# Design review of a minibinder against a bacterial phosphatidylethanolamine-binding protein

A phenylalanine on a strand of the target, a bacterial phosphatidylethanolamine-binding protein, lay at the heart of the binding site. Another phenylalanine, methionines and prolines extended this nonpolar surface, and charged loops bordered it. All structures and binding outcomes described here were computed predictions, not measurements.

Target sequence: MPKPLVLTSPRFKDGDLIPIAYTGEGEDISPPLQWTDMPAGTKSLALIVEDPDAPDPRNPQMTFSHWVVYNIPPSAQGLPEGATPDVLPEGARQGQNDFRRQNYGGPMPPVGMHRYYFRLFALDTVLPDLGRATRTQLREAMEGHIVGQAELIGLYTKVHHRGAESPGATPA

Starting binder sequence: HLGRTFEESLEYFREMLEEMEKVREDYEELYEMLKEMLESLEENQDPNDPQSQINVYAAYQVVDKFKVKKALAAQ

Here is the predicted structure of the unmutated complex.
């Protein structure tokens, strides 16, 4: 059996609420991530952050992409908080999320409590430059190369939805 | 999405883009995100196209981010 790859964050546990700083209600920056137990033969890693509960967890219709990262070097043991191109590990590239940006876009679910899957893949190859690859294109490029994977699940619902519907619609 | 038809969503996004434009200096990235999404939706107005559905959902999130940031700036 291959060793399980383990993905964690120092800011929230698997199954916990994502802190507001990492969401559209806060600073909207990426959370710090850490991983261990990388399989032998790993040549690169990829990360996909996705929400399968869109638009509404009671009737999901799509999987929404929040972050696409690939060609993370095997020397990296995580990603820093607020991972911009300047601080990403050498060689790492970002694809296009469903906000049409090559970055992290935090949770901002219009309704309900959504699950945000941080999915890490260990690959036995280094992928070519995929440009602004979408989540789907990255998954296609990884096919046949995945030697380990891990997930970390964060939950989020907008602050004014946590207990009751706000009677004040936004002032705008 | 959220009780609106596709056409009602487009009109809402047009209104919000106009609101963002008034304060564009302070919200330039969000303005450009909504503008790109709306342009894509205007070019392909098939509500059953999966990409249109994704763009509508993304646009609602962008508008909500704008509203939150605007409300916080007004306090």
């Amino acid at each position: 059996m291959p060793k399980p790859l383990v993905l964690t964050s120092p800011r929230f546990k698997d199954g916990d609420l994502i802190p507001i700083a990492y969401t559209g209600e806060g600073e909207d920056i990426s959370p710090p991530l850490q991983w261990t137990d990388m399989p032998a033969g790993t040549k690169s890693l990829a990360l996909i952050v996705e929400d399968p509960d869109a638009p509404d967890p009671r009737n999901p219709q799509m999987t929404f992409s929040h972050w696409v990262v690939y060609n993370i070097p095997p020397s990296a043991q995580g990603l820093p908080e607020g991972a911009t191109p300047d601080v990403l590990p050498e060689g790492a590239r970002q694809g296009q999320n469903d906000f049409r940006r090559q970055n992290y876009g935090g949770p901002m679910p219009p309704v309900g409590m959504h699950r945000y899957y941080f999915r890490l893949f260990a690959l036995d190859t280094v992928l070519p430059d995929l440009g602004r690859a979408t989540r789907t294109q990255l998954r296609e490029a990884m096919e046949g190369h995945i030697v380990g994977q891990a997930e970390l699940i964060g939950l989020y619902t907008k602050v004014h939805h946590r207990g009751a519907e706000s009677p004040g619609a936004t002032p705008a | 999405h959220l009780g609106r038809t596709f056409e009602e969503s487009l009109e809402y996004f047009r209104e919000m883009l106009e609101e963002m434009e008034k304060v564009r200096e302070d919200y330039e990235e969000l303005y450009e995100m909504l503008k790109e999404m709306l342009e894509s939706l205007e070019e392909n107005q098939d509500p059953n196209d999966p990409q249109s559905q994704i763009n509508v959902y993304a646009a609602y999130q962008v508008v909500d981010k704008f509203k939150v940031k605007k409300a916080l700036a007004a306090q």

The 75-residue binder met the target mainly through its second helix, which laid Ile54, Tyr57, Ala58 and Gln61 against target Phe64. Farther along, binder Asp64 and Lys65 formed salt bridges with target Lys158 and Asp28, respectively. The first helix lay beside target Phe99 and Arg101. Each design below carried swaps in the binder and was compared with its parent, the best design up to that point.

1. Valine 68 to leucine changed a second-helix residue that rested against target Glu25 and Met108. The design ranked higher and became the parent. Leu68 kept Glu25 and traded Met108 for His160, while binder Glu29, Gln61 and Val62 lost their respective interactions with target Arg101, Phe64 and Phe99. The longer side chain may have fitted this edge better, but the contacts did not clearly explain the gain.

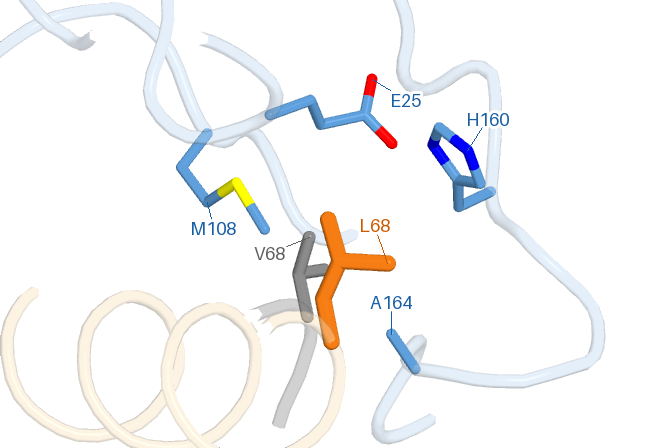
Valine 68 to leucine near target Glu25, Met108 and His160, with the old side chain gray, the new one orange and target residues blue. These views use one predicted model apiece and draw its polar contacts as dashes; only those that persist from model to model count as bonds in the text.

2. Glutamate 36 to valine came with glutamine 53 to glutamate. Glu36 had formed a salt bridge with target Arg101, and Gln53 had grazed target Met62. The modelled interaction got weaker, and the parent stayed. Val36 only brushed target Arg100, while Glu53 lightly met target Gln61 and Met62. Either the nonpolar valine beside arginines or the new charge beside methionine could have been responsible.

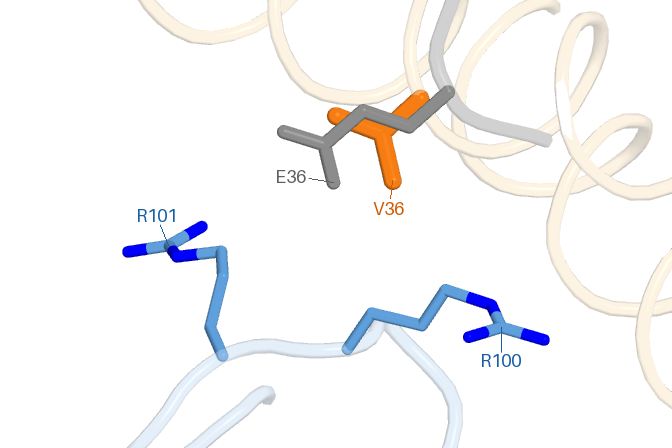
Glutamate 36 to valine, with target Arg100 and Arg101.

3. Leucine 68 to methionine replaced the side chain lying against target Glu25 and His160. The result was a predicted loss, so leucine remained. Met68 held on to Glu25 alone. Its flexible, unbranched chain may have been more costly to settle at this edge.

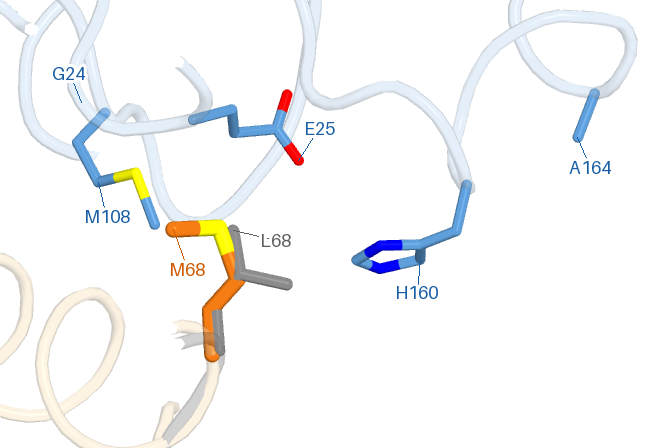
Leucine 68 to methionine, with target Glu25, Met108 and His160.

4. Glutamate 29 to aspartate shortened a first-helix acid that, in the parent, only skimmed target Arg101 and Asn103. The swap was predicted to be helpful and was carried forward. Asp29 formed a salt bridge with Arg101. Since the charge was unchanged, the shorter chain probably held its carboxylate in a better place.

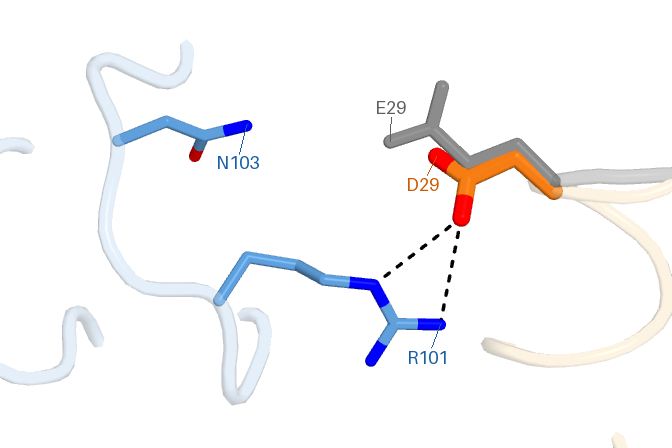
Glutamate 29 to aspartate, with target Arg101 and Asn103.

5. Leucine 30 to tyrosine and serine 52 to asparagine altered positions with no lasting target contact. The predicted effect was positive, and both swaps entered the parent. Neither new residue engaged the target, but binder Val62 now met target Phe99, binder Asp64 met target Met108, and binder Lys65 hydrogen-bonded to the backbone of target Gly106. Binder Gln61 lost target Pro110. An indirect adjustment of the helices seemed plausible, with neither swap separately credited.

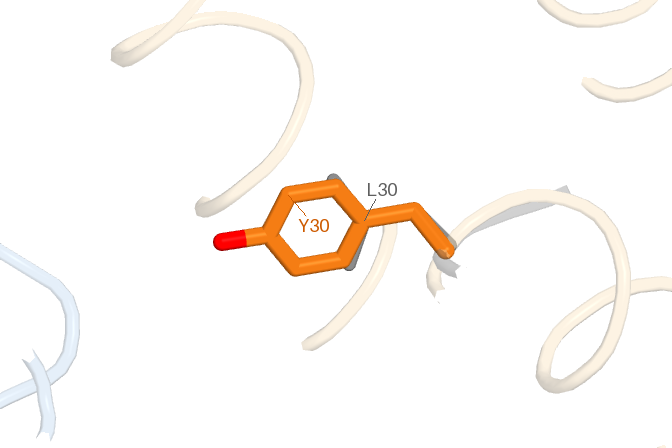
Leucine 30 to tyrosine, with no target residue near enough to draw.

6. Lysine 65 to arginine changed a residue that lay against target Gly24 and Met108, paired with Asp28 and hydrogen-bonded to the Gly106 backbone. The ranking hardly moved, and lysine was retained. Arg65 preserved those interactions and added target Phe99, as did binder Met33. However, binder Gln61 lost target Met108, and binder Lys69 lost its hydrogen bond to the target's Gly26 backbone. Either positive side chain appeared to serve.

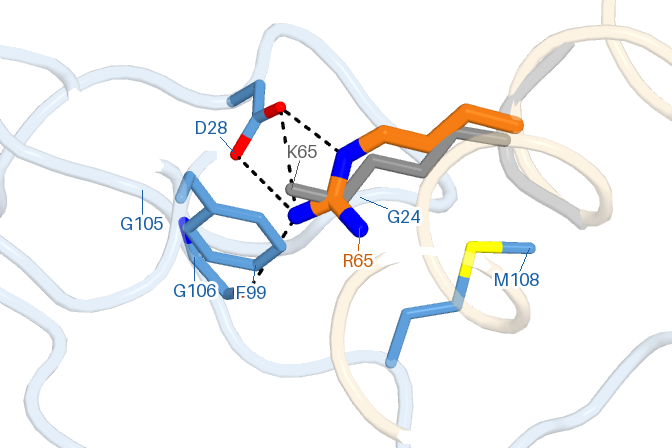
Lysine 65 to arginine, with target Gly24, Asp28, Phe99, Gly106 and Met108.

7. Tyrosine 57 to isoleucine was paired with leucine 72 to alanine. Tyr57 had nestled among target Ala54, Pro55, Met62, Phe64 and Pro110, whereas Leu72 had no regular partner. This design ranked lower and was dropped. Ile57 missed Pro110, and Ala72 stayed free. Among other shifts, binder Ile54 lost target Phe64. A branched chain may have filled this proline-lined space less well than a flat ring, though the swap was not tested alone.

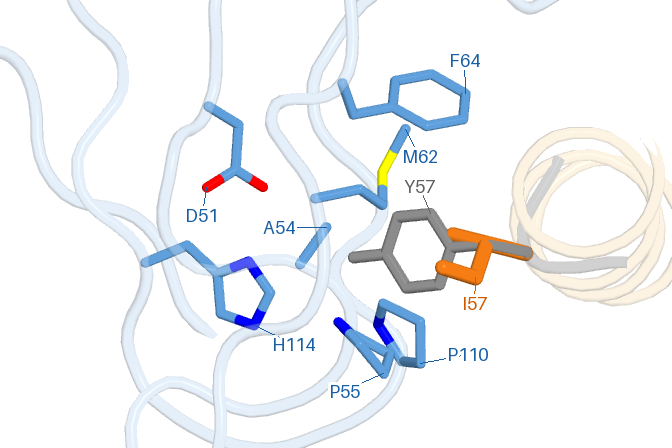
Tyrosine 57 to isoleucine, with target Ala54, Pro55, Met62, Phe64 and Pro110.

8. Glutamate 36 to aspartate shortened an acid that by now bridged to both Arg100 and Arg101 of the target. It was predicted to be harmless, though it was not adopted. Asp36 gave up the salt bridges and merely grazed Arg100. Those pairings apparently added little, perhaps because water competed for them and binder Asp29 already engaged Arg101.

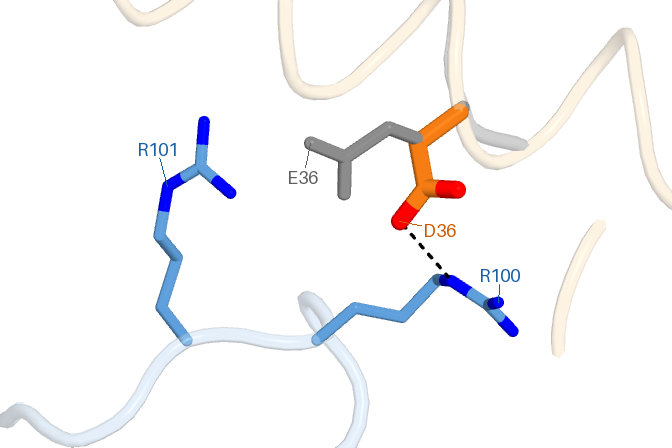
Glutamate 36 to aspartate, with target Arg100 and Arg101.

9. Alanine 58 to isoleucine and glutamine 61 to isoleucine changed residues that both touched target Phe64, with Gln61 also reaching Phe99 and Met108. A large predicted loss followed, and the parent stood. Ile58 met Phe64 and Phe99, while Ile61 exchanged Phe64 for Pro110. Binder Asn55 gained a hydrogen bond to target Arg100, but binder Asp29, Met33 and Glu36 all lost their hold on Arg101. Extra bulk at 58 may have displaced the binder, although a role for Ile61 could not be excluded.

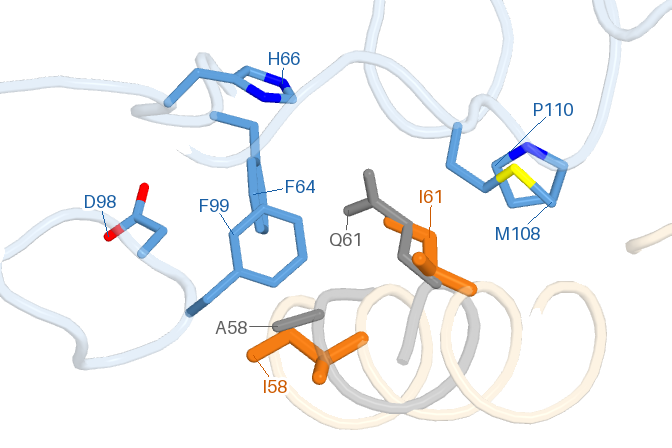
Alanine 58 to isoleucine and glutamine 61 to isoleucine, with target Phe64, Phe99, Met108 and Pro110.

10. Glutamine 61 to leucine removed a polar amide from among target Phe64, Phe99 and Met108. The modelled interaction was about as strong as before, so glutamine stayed. Leu61 touched the same residues, and binder Lys65 picked up Phe99. This suggested that filling the space mattered more than polarity.

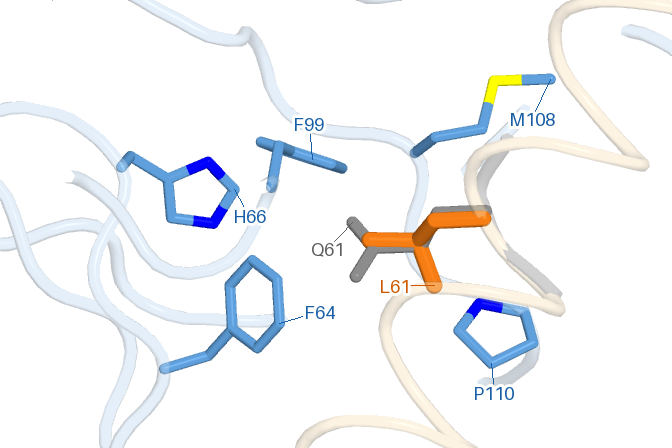
Glutamine 61 to leucine, with target Phe64, Phe99 and Met108.

11. Arginine 4 to glutamine took a positive charge from the binder's opening loop, where it had no persistent target contact. The predicted effect was neutral, and the swap was left behind. Gln4 found no partner either, so the charge probably contributed little to the interface.

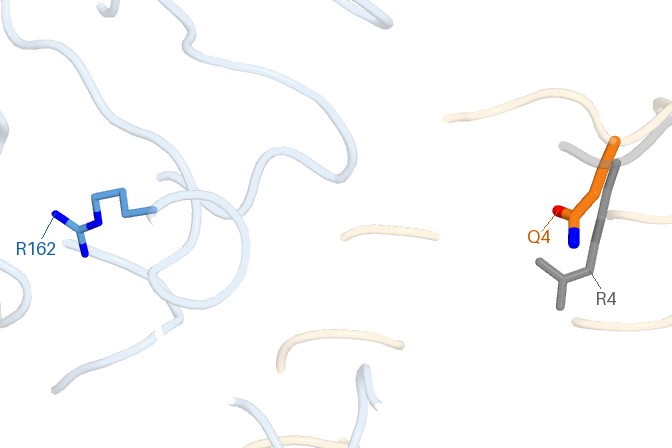
Arginine 4 to glutamine, with target Arg162.

12. Histidine 1 to aspartate and leucine 72 to tyrosine altered opposite ends of the binder, where neither residue had consistently met the target. The design ranked level with the parent and did not replace it. Asp1 brushed target Pro110, and Tyr72 hydrogen-bonded to target His160. Such a peripheral bond may have done little more than replace one to water.

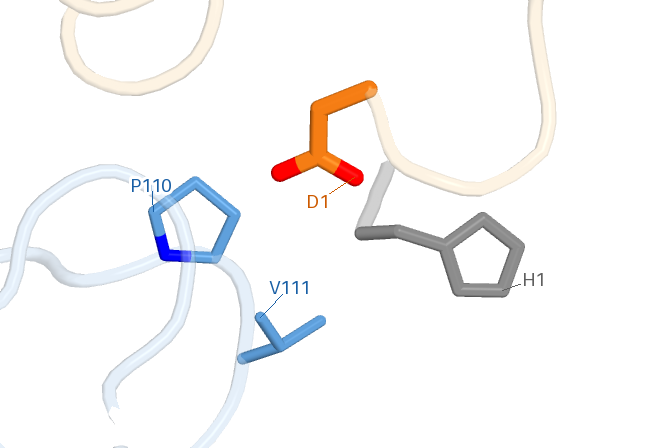
Histidine 1 to aspartate near target Pro110 and Val111, with the old binder laid onto the new pose.

13. Tyrosine 57 to histidine put a smaller ring at the position touching target Ala54, Pro55, Met62, Phe64 and Pro110. There was no clear predicted gain or loss, and tyrosine was kept. His57 retained all those neighbours, although binder Leu68 slipped from target His160. A flat ring seemed sufficient here, without tyrosine's hydroxyl.

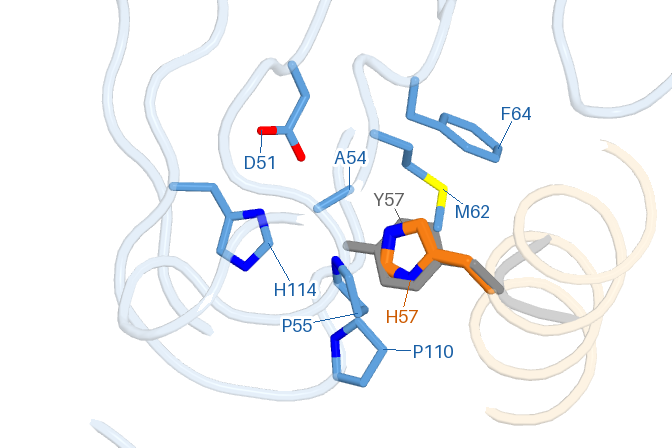
Tyrosine 57 to histidine, with target Ala54, Pro55, Met62, Phe64 and Pro110.

14. Alanine 58 to lysine placed a long, charged chain where a methyl group had met target Phe64. The design ranked far lower and was discarded. It could not be placed reliably on the target, leaving no new contacts to interpret. Lysine probably lacked both room and a way to satisfy its charge against the aromatic surface.

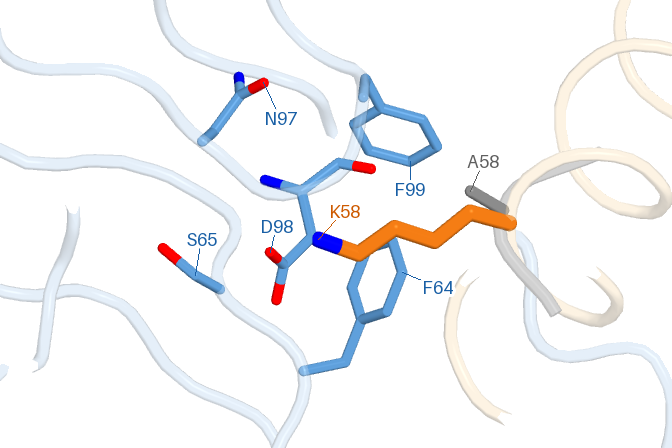
Alanine 58 to lysine, laid onto the parent's pose, with target Phe64, Asp98 and Phe99.

15. Glutamine 75 to tyrosine changed the binder's last residue, which had no stable contact with the target. The swap was predicted to be harmless but was not retained. Tyr75 also stayed unengaged, and binder Leu68 lost target His160. The tail seemed to offer the ring no surface to settle on.

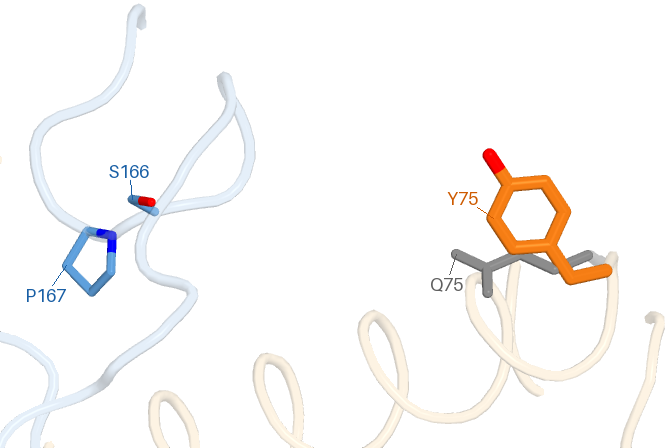
Glutamine 75 to tyrosine, with target Ser166 and Pro167.

16. Leucine 68 to alanine trimmed a side chain that, in this parent, rested on target Glu25, Met108 and His160. The ranking was essentially unchanged, and leucine stayed. Ala68 only skimmed target Gly24, Glu25 and Met108. Binder Lys65 added packing against target Asp28, while binder Lys69 lost its bond to target Gly26. Leucine's packing thus appeared dispensable here, and the contacts did not reconcile this with its earlier advantage over valine and methionine.

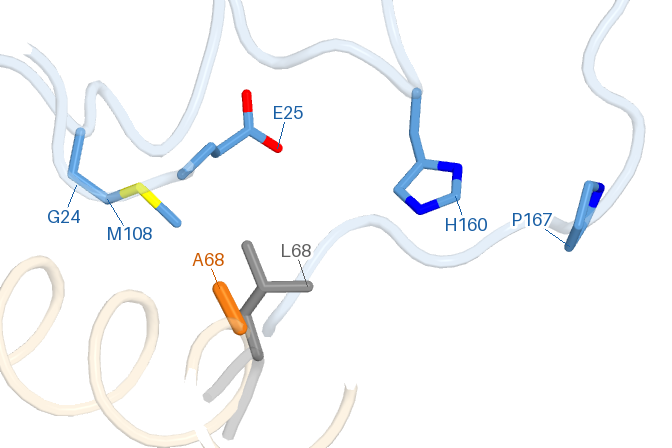
Leucine 68 to alanine, with target Gly24, Glu25, Met108 and His160.

17. Leucine 2 to phenylalanine came with glutamine 75 to proline. Leu2 had leaned on target Pro110, and Gln75 had been free. The modelled interaction held steady, and the parent was kept. Phe2 spanned target Pro55 and Pro110, binder Gln61 regained Pro110, and Pro75 remained unengaged. Extra packing from a presumably mobile end seemed to be worth little.

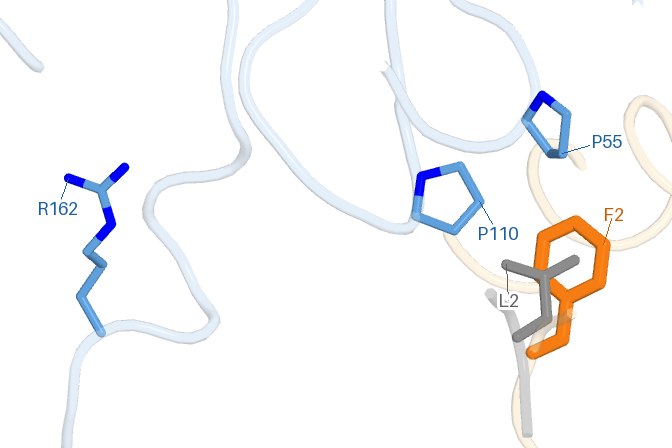
Leucine 2 to phenylalanine, with target Pro55, Pro110 and Arg162.

18. Alanine 58 to lysine and valine 62 to threonine changed the residues lying against target Phe64 and Phe99, respectively. The predicted effect was strongly negative, and neither swap was kept. No dependable arrangement of the complex emerged. Lys58 alone had done the same, so it was probably sufficient to explain the loss, leaving the effect of Thr62 unknown.

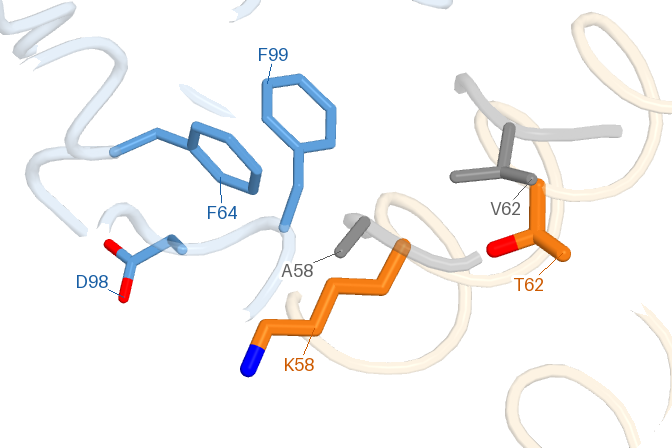
Alanine 58 to lysine and valine 62 to threonine, laid onto the parent's pose, with target Phe64, Asp98 and Phe99.

The best design overall was design 5, which carried glutamate 29 to aspartate, leucine 30 to tyrosine, serine 52 to asparagine and valine 68 to leucine. It ranked far higher than the starting binder, and its interface was predicted with confidence.

Final binder sequence: HLGRTFEESLEYFREMLEEMEKVREDYEDYYEMLKEMLESLEENQDPNDPQNQINVYAAYQVVDKFKLKKALAAQ

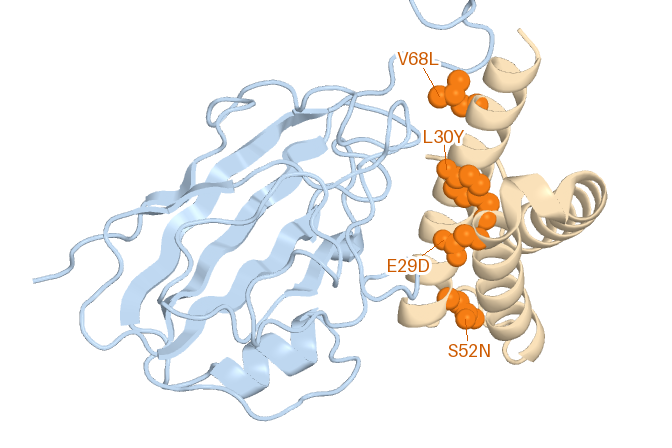
The whole final complex, with the target pale blue, the binder pale orange and side chains that differ from the start as orange spheres.

The predictions favored a helix seated closely over target Phe64, Phe99 and Met108. On the binder, that meant a small alanine at 58, a flat ring such as tyrosine or histidine at 57, and glutamine or leucine at 61. Nonpolar Met37, Ile54 and Val62 completed the patch, though none was varied alone. Around it, the predictions favored aspartate at 29 facing target Arg101, and accepted lysine or arginine at 65 facing target Asp28. Binder Tyr30 and Asn52 helped as a pair, apparently indirectly. Leucine at 68 outranked valine and methionine, although alanine matched it in the final background.

The clearest thing to avoid was lysine at 58, and probably any bulky residue there. Isoleucines at 58 and 61 together brought a large predicted loss, and the pairs Val36 with Glu53 and Ile57 with Ala72 also ranked lower. Added contacts near the binder's ends brought no predicted gain.